# A minibinder on the strand edge of an SOS response-associated peptidase

The binder covers a surface of the SOS response-associated peptidase from Sphingomonadales where an exposed β-strand runs beside a hydrophobic patch, bordered by a short helix and the N-terminal loop. Every structure and binding outcome here is a computed prediction, with no measurement behind it.

Target sequence: MSVTATPFDSDAPLGATRPIIRRNPEDVDELEMIEARWGSNPRFSDGVNYRFVRSEGQTFPSHRCLMPASEFHMKVGRKRYRVMLDSGQHFYLAGVWEPPMGTDSDLPFFRIVTVAANIEVAPFQDRHGAILFPRQVMHWLDRTLSNEELLITPPRNTFIVEQI

Starting binder, 72 residues: MDEEDELSIRIKMKRDGDKVVITVSMERRSSNGGVRRVTLTHVVKNDPREIRDEILLLLRVALDLLESRRRR

Predicted structure:
Amino acid sequence: MSVTATPFDSDAPLGATRPIIRRNPEDVDELEMIEARWGSNPRFSDGVNYRFVRSEGQTFPSHRCLMPASEFHMKVGRKRYRVMLDSGQHFYLAGVWEPPMGTDSDLPFFRIVTVAANIEVAPFQDRHGAILFPRQVMHWLDRTLSNEELLITPPRNTFIVEQI
Amino acid sequence: MDEEDELSIRIKMKRDGDKVVITVSMERRSSNGGVRRVTLTHVVKNDPREIRDEILLLLRVALDLLESRRRR
């Protein structure tokens, strides 16, 4: 089980690639896993590259993706921390993708949707990626449950935080 | 009445230059004739460690997607 760890470091350089899952935009009946560039496409963001999008007040009508993860990292000052599910299980982060238009690569860009931090993470940062469990992933991709139901601040005891 | 389920898994790898295209297909068939299917494709470097790690990741993700509720 632990042989395929997929840690996520949100401080990775913008443009660093990670696998994401989306419906194929050229054939919506197909799902695909592809490499995507971390951050927003600078051609669409007035030259500013953003890593995150807040869940509040957003509908996310299209361009949804998932990023598989075993843990995510936080940097607070010079210290680094990892955050894992208390269960030790793998999870997904809700994301959005953008086309590669105007760049030298065919790989899309992606950002992570954030929620207000739960009680275990809040001492370190005020937000974290919206966690999706295996049973929720198609509901996110296909919009078969509301954003209010999917993009939540998780309850107490969801995470374990460890300095690394 | 519990139904027995059959899970079929196919893995296809095709070399494309210095890269490998890996396709994982999963099909779950219930005894009442219901069928759910997921197909995922990913391209990785033609390196044995990357191929192995990618196959394992694709299998985990495909199973999660197959088991999730969805409409087709």
């Amino acid at each position: 089980m632990s042989v395929t760890a997929t840690p996520f470091d949100s401080d990775a350089p913008l443009g660093a690639t990670r696998p994401i899952i989306r419906r194929n935009p050229e054939d919506v009946d197909e799902l695909e896993m592809i490499e995507a560039r971390w951050g927003s496409n600078p051609r669409f963001s007035d030259g500013v590259n953003y890593r995150f999008v807040r869940s509040e007040g957003q509908t996310f009508p299209s361009h949804r993706c998932l990023m598989p993860a075993s843990e995510f990292h936080m940097k607070v000052g010079r210290k680094r921390y990892r955050v894992m599910l208390d269960s030790g299980q793998h999870f997904y982060l809700a994301g959005v993708w953008e086309p590669p238009m105007g760049t030298d690569s065919d790989l899309p860009f992606f950002r992570i949707v954030t929620v207000a931090a739960n009680i275990e993470v809040a001492p370190f940062q005020d937000r974290h990626g919206a966690i999706l469990f295996p049973r929720q992933v198609m509901h996110w991709l296909d919009r078969t449950l509301s954003n209010e139901e999917l993009l939540i601040t998780p309850p107490r005891n969801t995470f374990i935080v460890e300095q690394i | 009445m519990d139904e027995e389920d059959e899970l079929s898994i196919r893995i296809k790898m095709k070399r494309d230059g210095d890269k490998v295209v890996i396709t994982v297909s999963m099909e779950r068939r219930s005894s009442n004739g219901g069928v759910r299917r997921v197909t995922l494709t990913h391209v990785v470097k033609n390196d044995p460690r990357e191929i192995r790690d990618e196959i394992l990741l694709l299998l985990r993700v495909a199973l999660d997607l197959l088991e999730s509720r969805r409409r087709r």

The binder's third strand pairs with the target strand running from Leu31 to Glu35. The binder's helix lies across target Ile21, Met33, Pro68 and Tyr92, then meets the target helix at Pro134 to Met138. Each step changes the running best, initially the starting binder.

## The strand edge and the target helix

Step 1 is His42Arg + Arg72Gln. On the third strand, His42 lies against target Met33, Ile34 and Glu35 and hydrogen bonds to the last; Arg72, in the tail, grazes target Asp29. Provided these changes are present, the binder's hold is predicted to tighten, and the variant becomes the running best. Arg42 keeps the Met33 contact and forms a salt bridge with Glu35, while Gln72 has no steady partner. The charge pair is the likelier cause, though it is not tested alone.

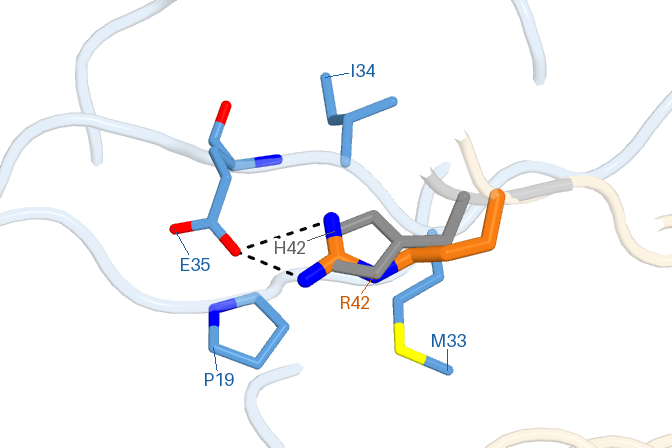
His42Arg, with the old side chain gray, the new one orange, and target Pro19, Met33, Ile34 and Glu35 blue. Here and below, any dashes link polar atoms that lie close in one sampled model; the description keeps to bonds found in a majority of the models.

Step 2 is Ser68Glu + Arg69Gln, at the end of the binder's helix. Ser68 hydrogen bonds to the target backbone at Arg135, Val137 and Met138; Arg69 touches Met138, near the like charge of target Arg23. In the model, this pair seems strongly unfavorable to binding. The binder shifts, Glu68 meets target Pro134 and Arg135 without the hydrogen bonds, and Gln69 touches target Leu31 and Met138. Glutamate is probably too long to take serine's place.

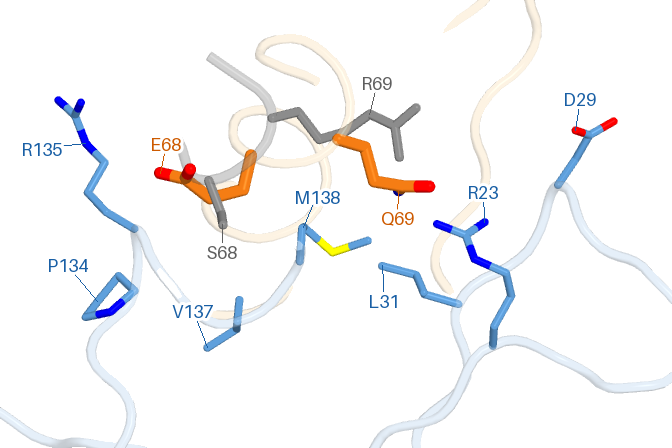
Ser68Glu + Arg69Gln beside target Arg23, Leu31, Pro134, Arg135 and Met138.

## The patch around target Met33 and its rim

Step 3 is Leu40Trp + Leu57His. Leu40, on the strand, covers target Leu31, Glu32 and Met33, and Leu57 reaches Met33 from the helix. The prediction for this pair against the target: very unfavorable. Trp40 adds target Ile21, but His57 leaves Met33, and binder Thr41 loses its backbone bond to that residue. Extra bulk may disturb the strand pairing, and polar histidine may suit methionine poorly.

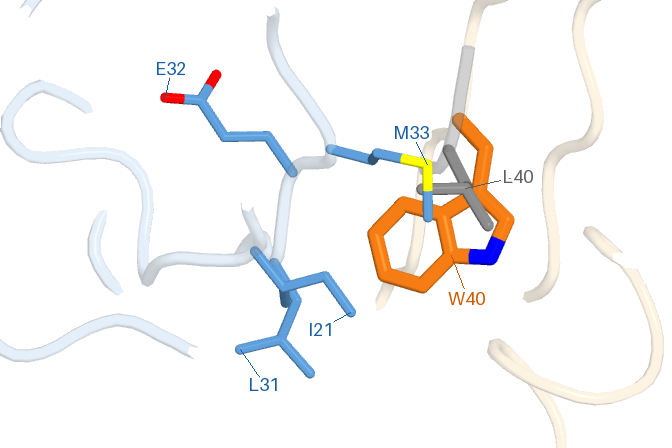
Leu40Trp with target Ile21, Leu31, Glu32 and Met33, the old binder superposed on the new pose.

Step 4 is Val61Glu + Asp64Leu, both on the helix. Val61 sits against target Ile21, Met33 and Tyr92; Asp64 hydrogen bonds to Tyr92 and touches target Pro134. The double change badly hurts predicted binding. The binder can no longer be placed reliably, so its new contacts are unknown. Burying a carboxylate and removing a hydrogen bond could each contribute.

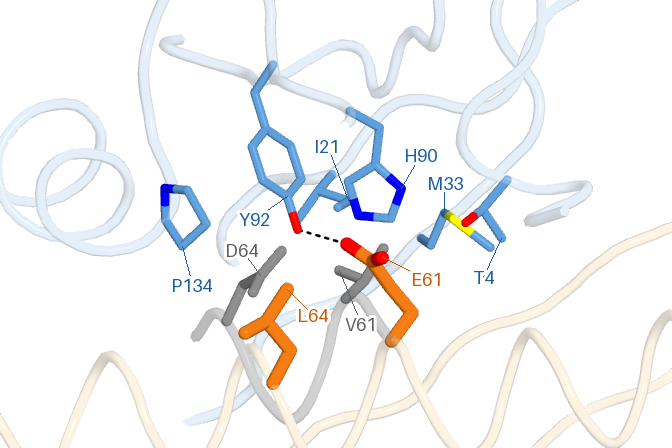
Val61Glu + Asp64Leu with target Ile21, Met33, Tyr92 and Pro134.

Step 5 is Glu67Gln + Arg70Val, where the helix meets the tail. Glu67 forms a salt bridge with target Arg135, and Arg70 holds a like charge near it. This variant is expected to bind less tightly than the running best. Neither new residue touches the target steadily, so losing the attraction may outweigh relieving the repulsion.

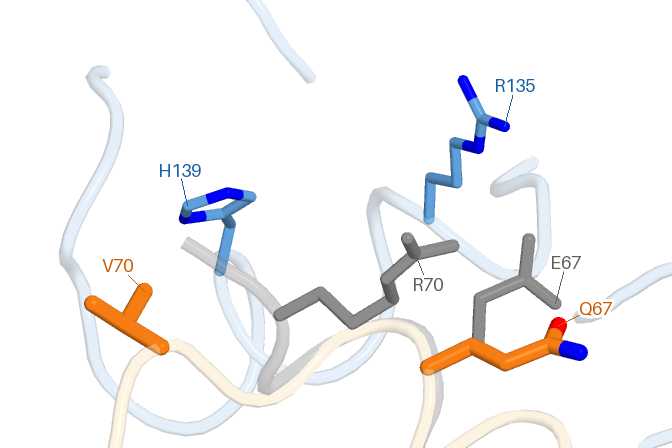
Glu67Gln + Arg70Val near target Arg135 and His139.

Step 6 is Leu40Val + Leu58Lys. Both leucines touch target Met33, and Leu40 also covers Leu31 and Glu32. With these changes, the modelled binder ranks far below the running best. Val40 retains only Met33, Lys58 scarcely reaches it, and new backbone bonds along the strand do not compensate. The likely cost is thinner nonpolar cover over the patch.

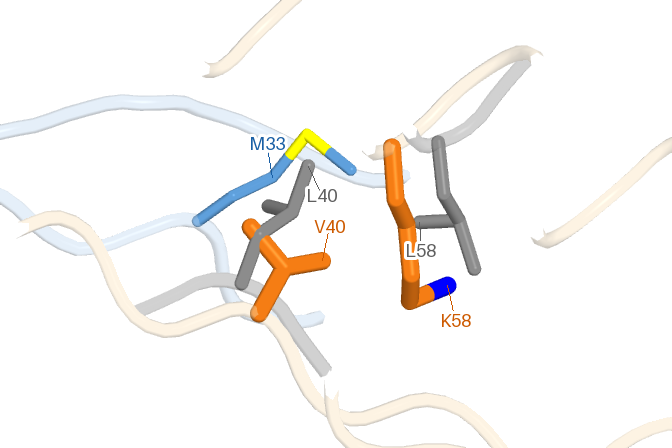
Leu40Val + Leu58Lys at target Met33, the old binder superposed on the new pose.

Step 7 is Arg42Glu + Leu58Phe. Both old residues touch target Met33, and Arg42 pairs with target Glu35. With both changes present, the predicted hold loosens greatly. The Met33 contacts persist, but Glu42 now faces the negative charge of Glu35. Repulsion is a plausible cause, although the larger Phe58 may share the blame.

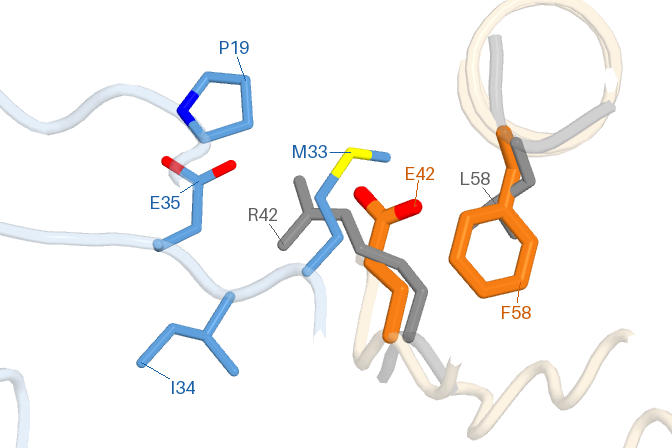
Arg42Glu + Leu58Phe with target Pro19, Met33, Ile34 and Glu35.

## The binder's helix and the target's N-terminal loop

Step 8 is Arg60Ile + Val61Ile. Arg60 rests on target His90, and Val61 on target Ile21, Met33 and Tyr92. Placed in the running best, the pair seems favorable to predicted binding, and it is carried forward. Ile60 meets target Val3 and Thr4, while Ile61 keeps Ile21 and Met33 and trades Tyr92 for target Pro68. Together they probably extend the nonpolar fit of the helix, in shares that cannot be separated.

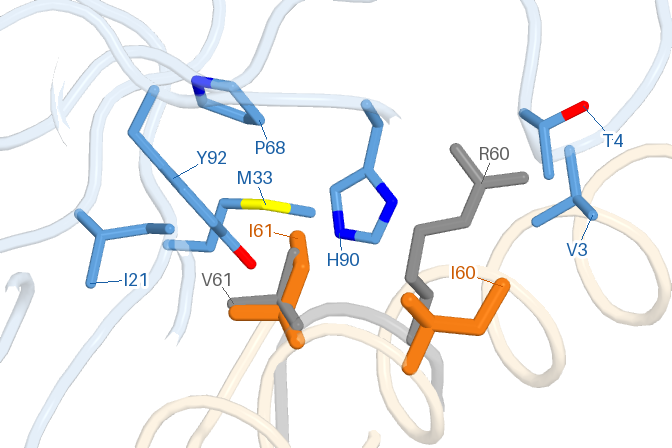
Arg60Ile + Val61Ile among target Val3, Thr4, Ile21, Met33, Pro68, His90 and Tyr92.

Step 9 is Leu57Gln + Arg70Gly. Leu57 contacts target Met33, whereas Arg70 now only brushes target His139. The change hurts computed binding severely. Gln57 leaves Met33 and merely skims the target's N-terminal loop, while Gly70 remains marginal. The lost leucine contact is the likelier cause, though glycine could also fray the helix end.

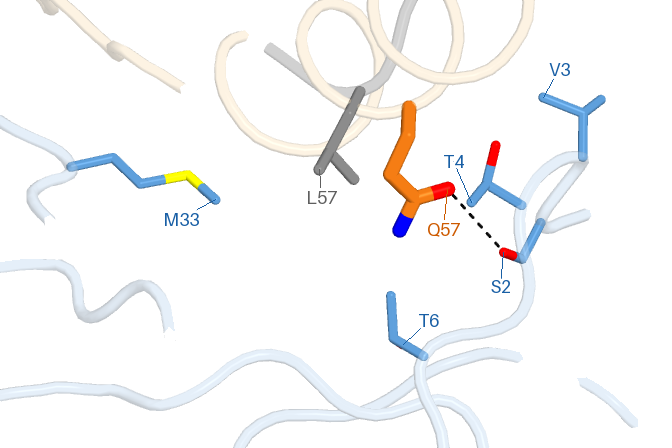
Leu57Gln with target Ser2, Val3, Thr4, Thr6 and Met33.

## Along the paired strands

Step 10 is Thr39His + Leu40Asp. Thr39 touches target Glu30 and bonds backbone to backbone with target Leu31; Leu40 lies on Leu31 and Glu32. The computed verdict against the target: very unfavorable. Both new residues hydrogen bond to the backbone of target Met33, but binder Thr41 loses its bond to Leu31 and binder Leu57 parts from Met33. The added polar bonds apparently cannot replace the original packing.

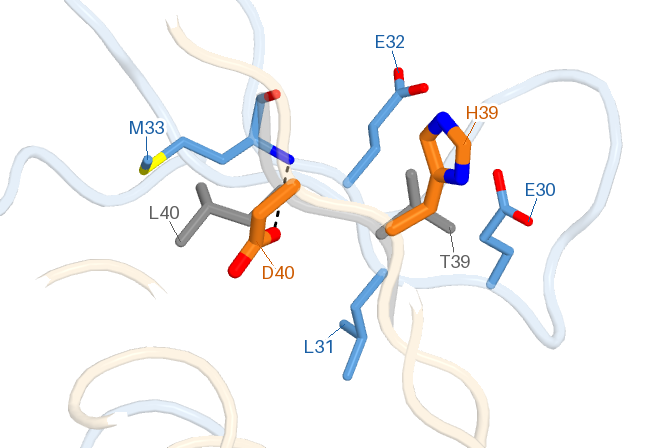
Thr39His + Leu40Asp along target Glu30 to Met33, the old binder superposed on the new pose.

Step 11 is Arg42Tyr + Leu56Phe. Arg42 touches target Met33 and pairs with Glu35; Leu56, on the helix, touches target Val3. This variant is predicted to bind less tightly than the running best. Phe56 stays on Val3, and Tyr42 adds target Ile34 but offers Glu35 a neutral hydrogen bond. As with histidine earlier, this suggests that Glu35 prefers a positive partner.

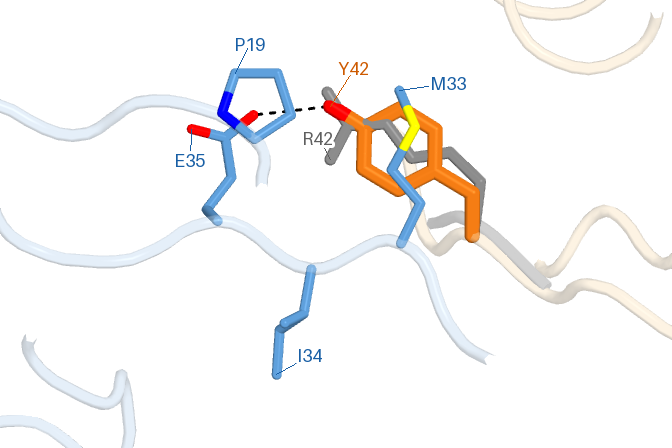
Arg42Tyr with target Pro19, Met33, Ile34 and Glu35.

## Between target Leu31 and Met138

Step 12 is Leu57Arg + Leu65Asp. Leu57 touches target Met33, and Leu65, farther along the helix, spans target Leu31 and Met138. With this pair, the binder is expected to rank far below the running best. No dependable bound arrangement emerges, possibly because charges on this nonpolar face are costly to strip of water.

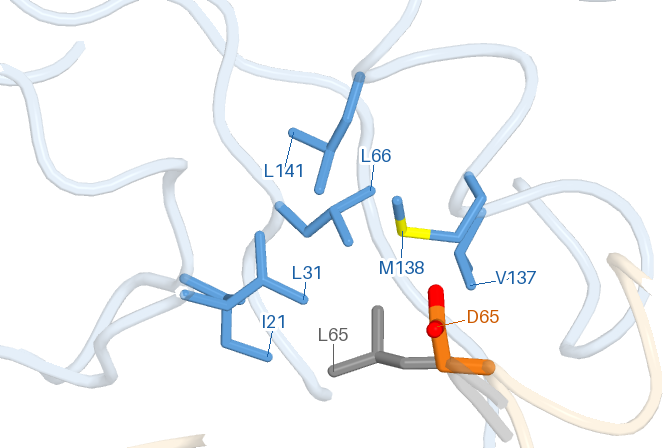
Leu65Asp near target Ile21, Leu31, Val137 and Met138, the variant superposed on the earlier design's pose.

Step 13 is Leu65Gly + Arg70Ala. Leu65 lies on target Leu31 and Met138, and Arg70 grazes target His139. With these changes present, the predicted hold stays about the same, and the running best is retained. Gly65 hardly reaches the target, Ala70 has no steady contact, and binder Ile61 exchanges target Met33 and Pro68 for Tyr92. The contacts do not explain this tolerance, but bulk at position 65 appears dispensable.

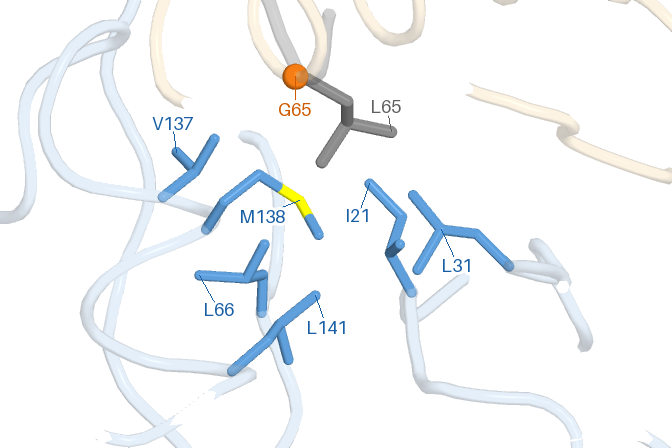
Leu65Gly near target Ile21, Leu31, Val137 and Met138.

Step 14 is Ile60Val + Leu65Met. Ile60 touches target Val3 and Thr4, and Leu65 touches target Leu31 and Met138. The pair seems inconsequential for modelled binding and is not kept. Val60 gives up Thr4 while Met65 adds target Ile21, so these conservative changes may be minor or may offset each other.

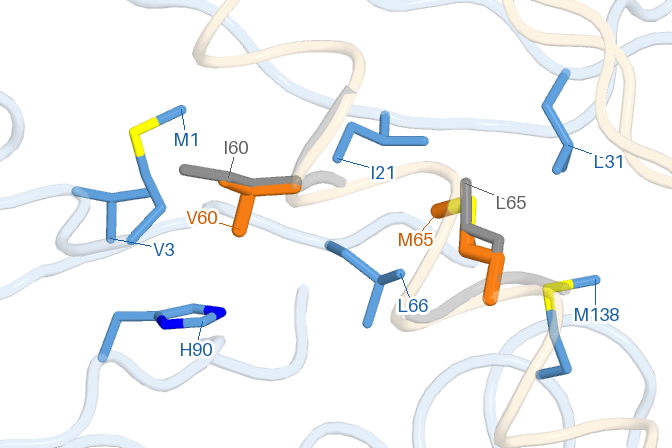
Ile60Val + Leu65Met with target Val3, Ile21, Leu31 and Met138.

## The binder's tail and the target helix

Step 15 is Glu6Arg + Arg70Ala. Glu6, on the first strand, has no steady target contact, and Arg70 brushes target His139. The prediction for this pair against the target: unfavorable. Neither site gains a contact, yet the third strand rearranges, taking binder Leu40 off target Leu31 and Glu32 and bringing binder Arg36 near target Arg23. Contacts at the changed sites do not account for this.

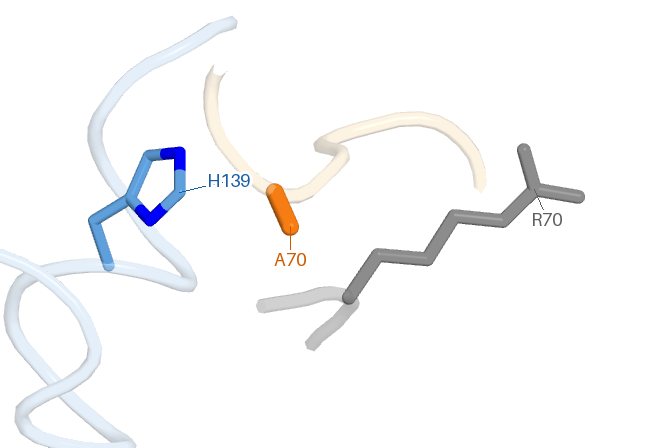
Arg70Ala beside target His139, the old binder superposed on the new pose.

Step 16 is Leu40Ile + Arg69Met. Leu40 covers target Leu31 and Glu32; Arg69 touches target Met138, close to target Arg23. The change greatly hurts predicted binding. Met69 removes the like charge and adds Leu31, but Ile40 touches only target Met33, which binder Leu57 and Leu58 both leave. Like valine before it, β-branched isoleucine may seat the strand differently.

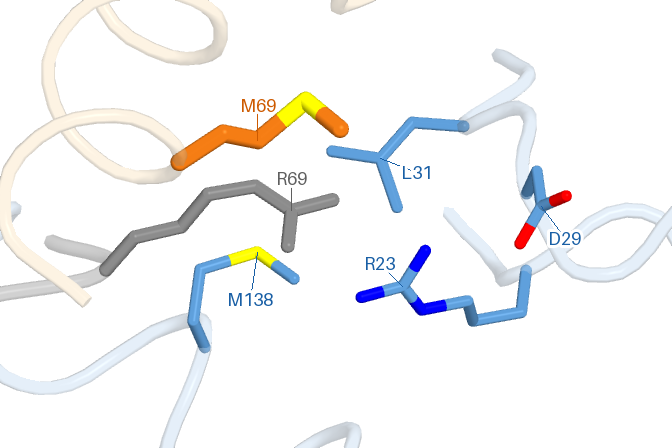
Arg69Met with target Arg23, Asp29, Leu31 and Met138.

Step 17 is Ser68Ala + Gln72Ile. Ser68 hydrogen bonds to the backbone of the target helix, and Gln72 grazes target His139. With these changes, the binder is computed to rank far below the running best. Ile72 settles on His139 and Ala68 still touches target Met138, but serine's hydrogen bonds are gone. Together with step 2, this points to the hydroxyl as the probable loss.

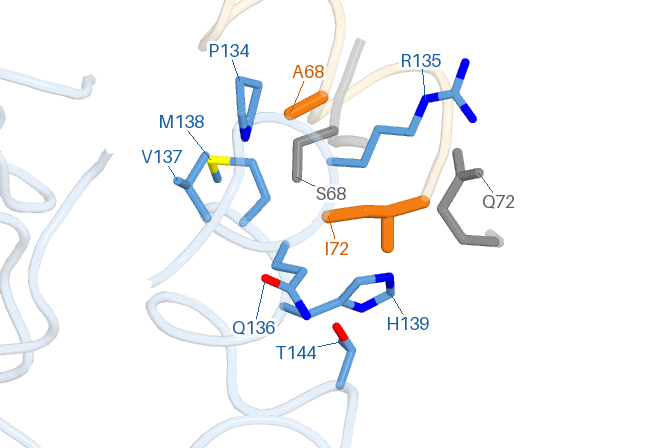
Ser68Ala + Gln72Ile along target Pro134 to His139.

## The whole interface

The best design is that of step 8, carrying His42Arg + Arg60Ile + Val61Ile + Arg72Gln. It ranks far above the start in predicted binding, and its interface is modelled with confidence.

Final sequence: MDEEDELSIRIKMKRDGDKVVITVSMERRSSNGGVRRVTLTRVVKNDPREIRDEILLLLIIALDLLESRRRQ

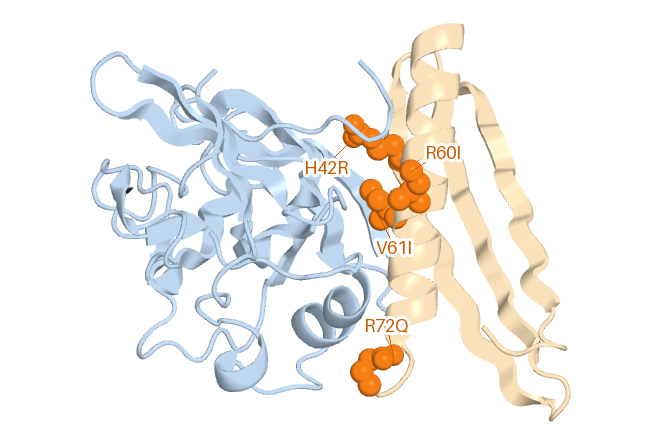
The final complex, with the target pale blue, the binder pale orange, and side chains that differ from the start as orange spheres.

Because the changes come in pairs, the needs of single positions are inferred. The predictions favor a binder strand whose backbone at positions 39 and 41 pairs with target Leu31 and Met33, with leucine at 40 and a positive side chain at 42 facing target Glu35. On the binder's helix, they favor leucines at 57 and 58 over Met33 and aliphatic residues at 60 and 61, while position 65 tolerates uncharged residues of very different sizes. At the rim, they favor keeping binder Asp64 for target His90 and Tyr92, Glu67 near target Arg135, and the small hydroxyl of Ser68 against the target helix backbone.

They disfavor polar or charged residues over the hydrophobic patch, an acid opposite Glu35, bulky or β-branched replacements at binder position 40, and new contacts gained at the expense of the existing strand pairing or the cover over Met33.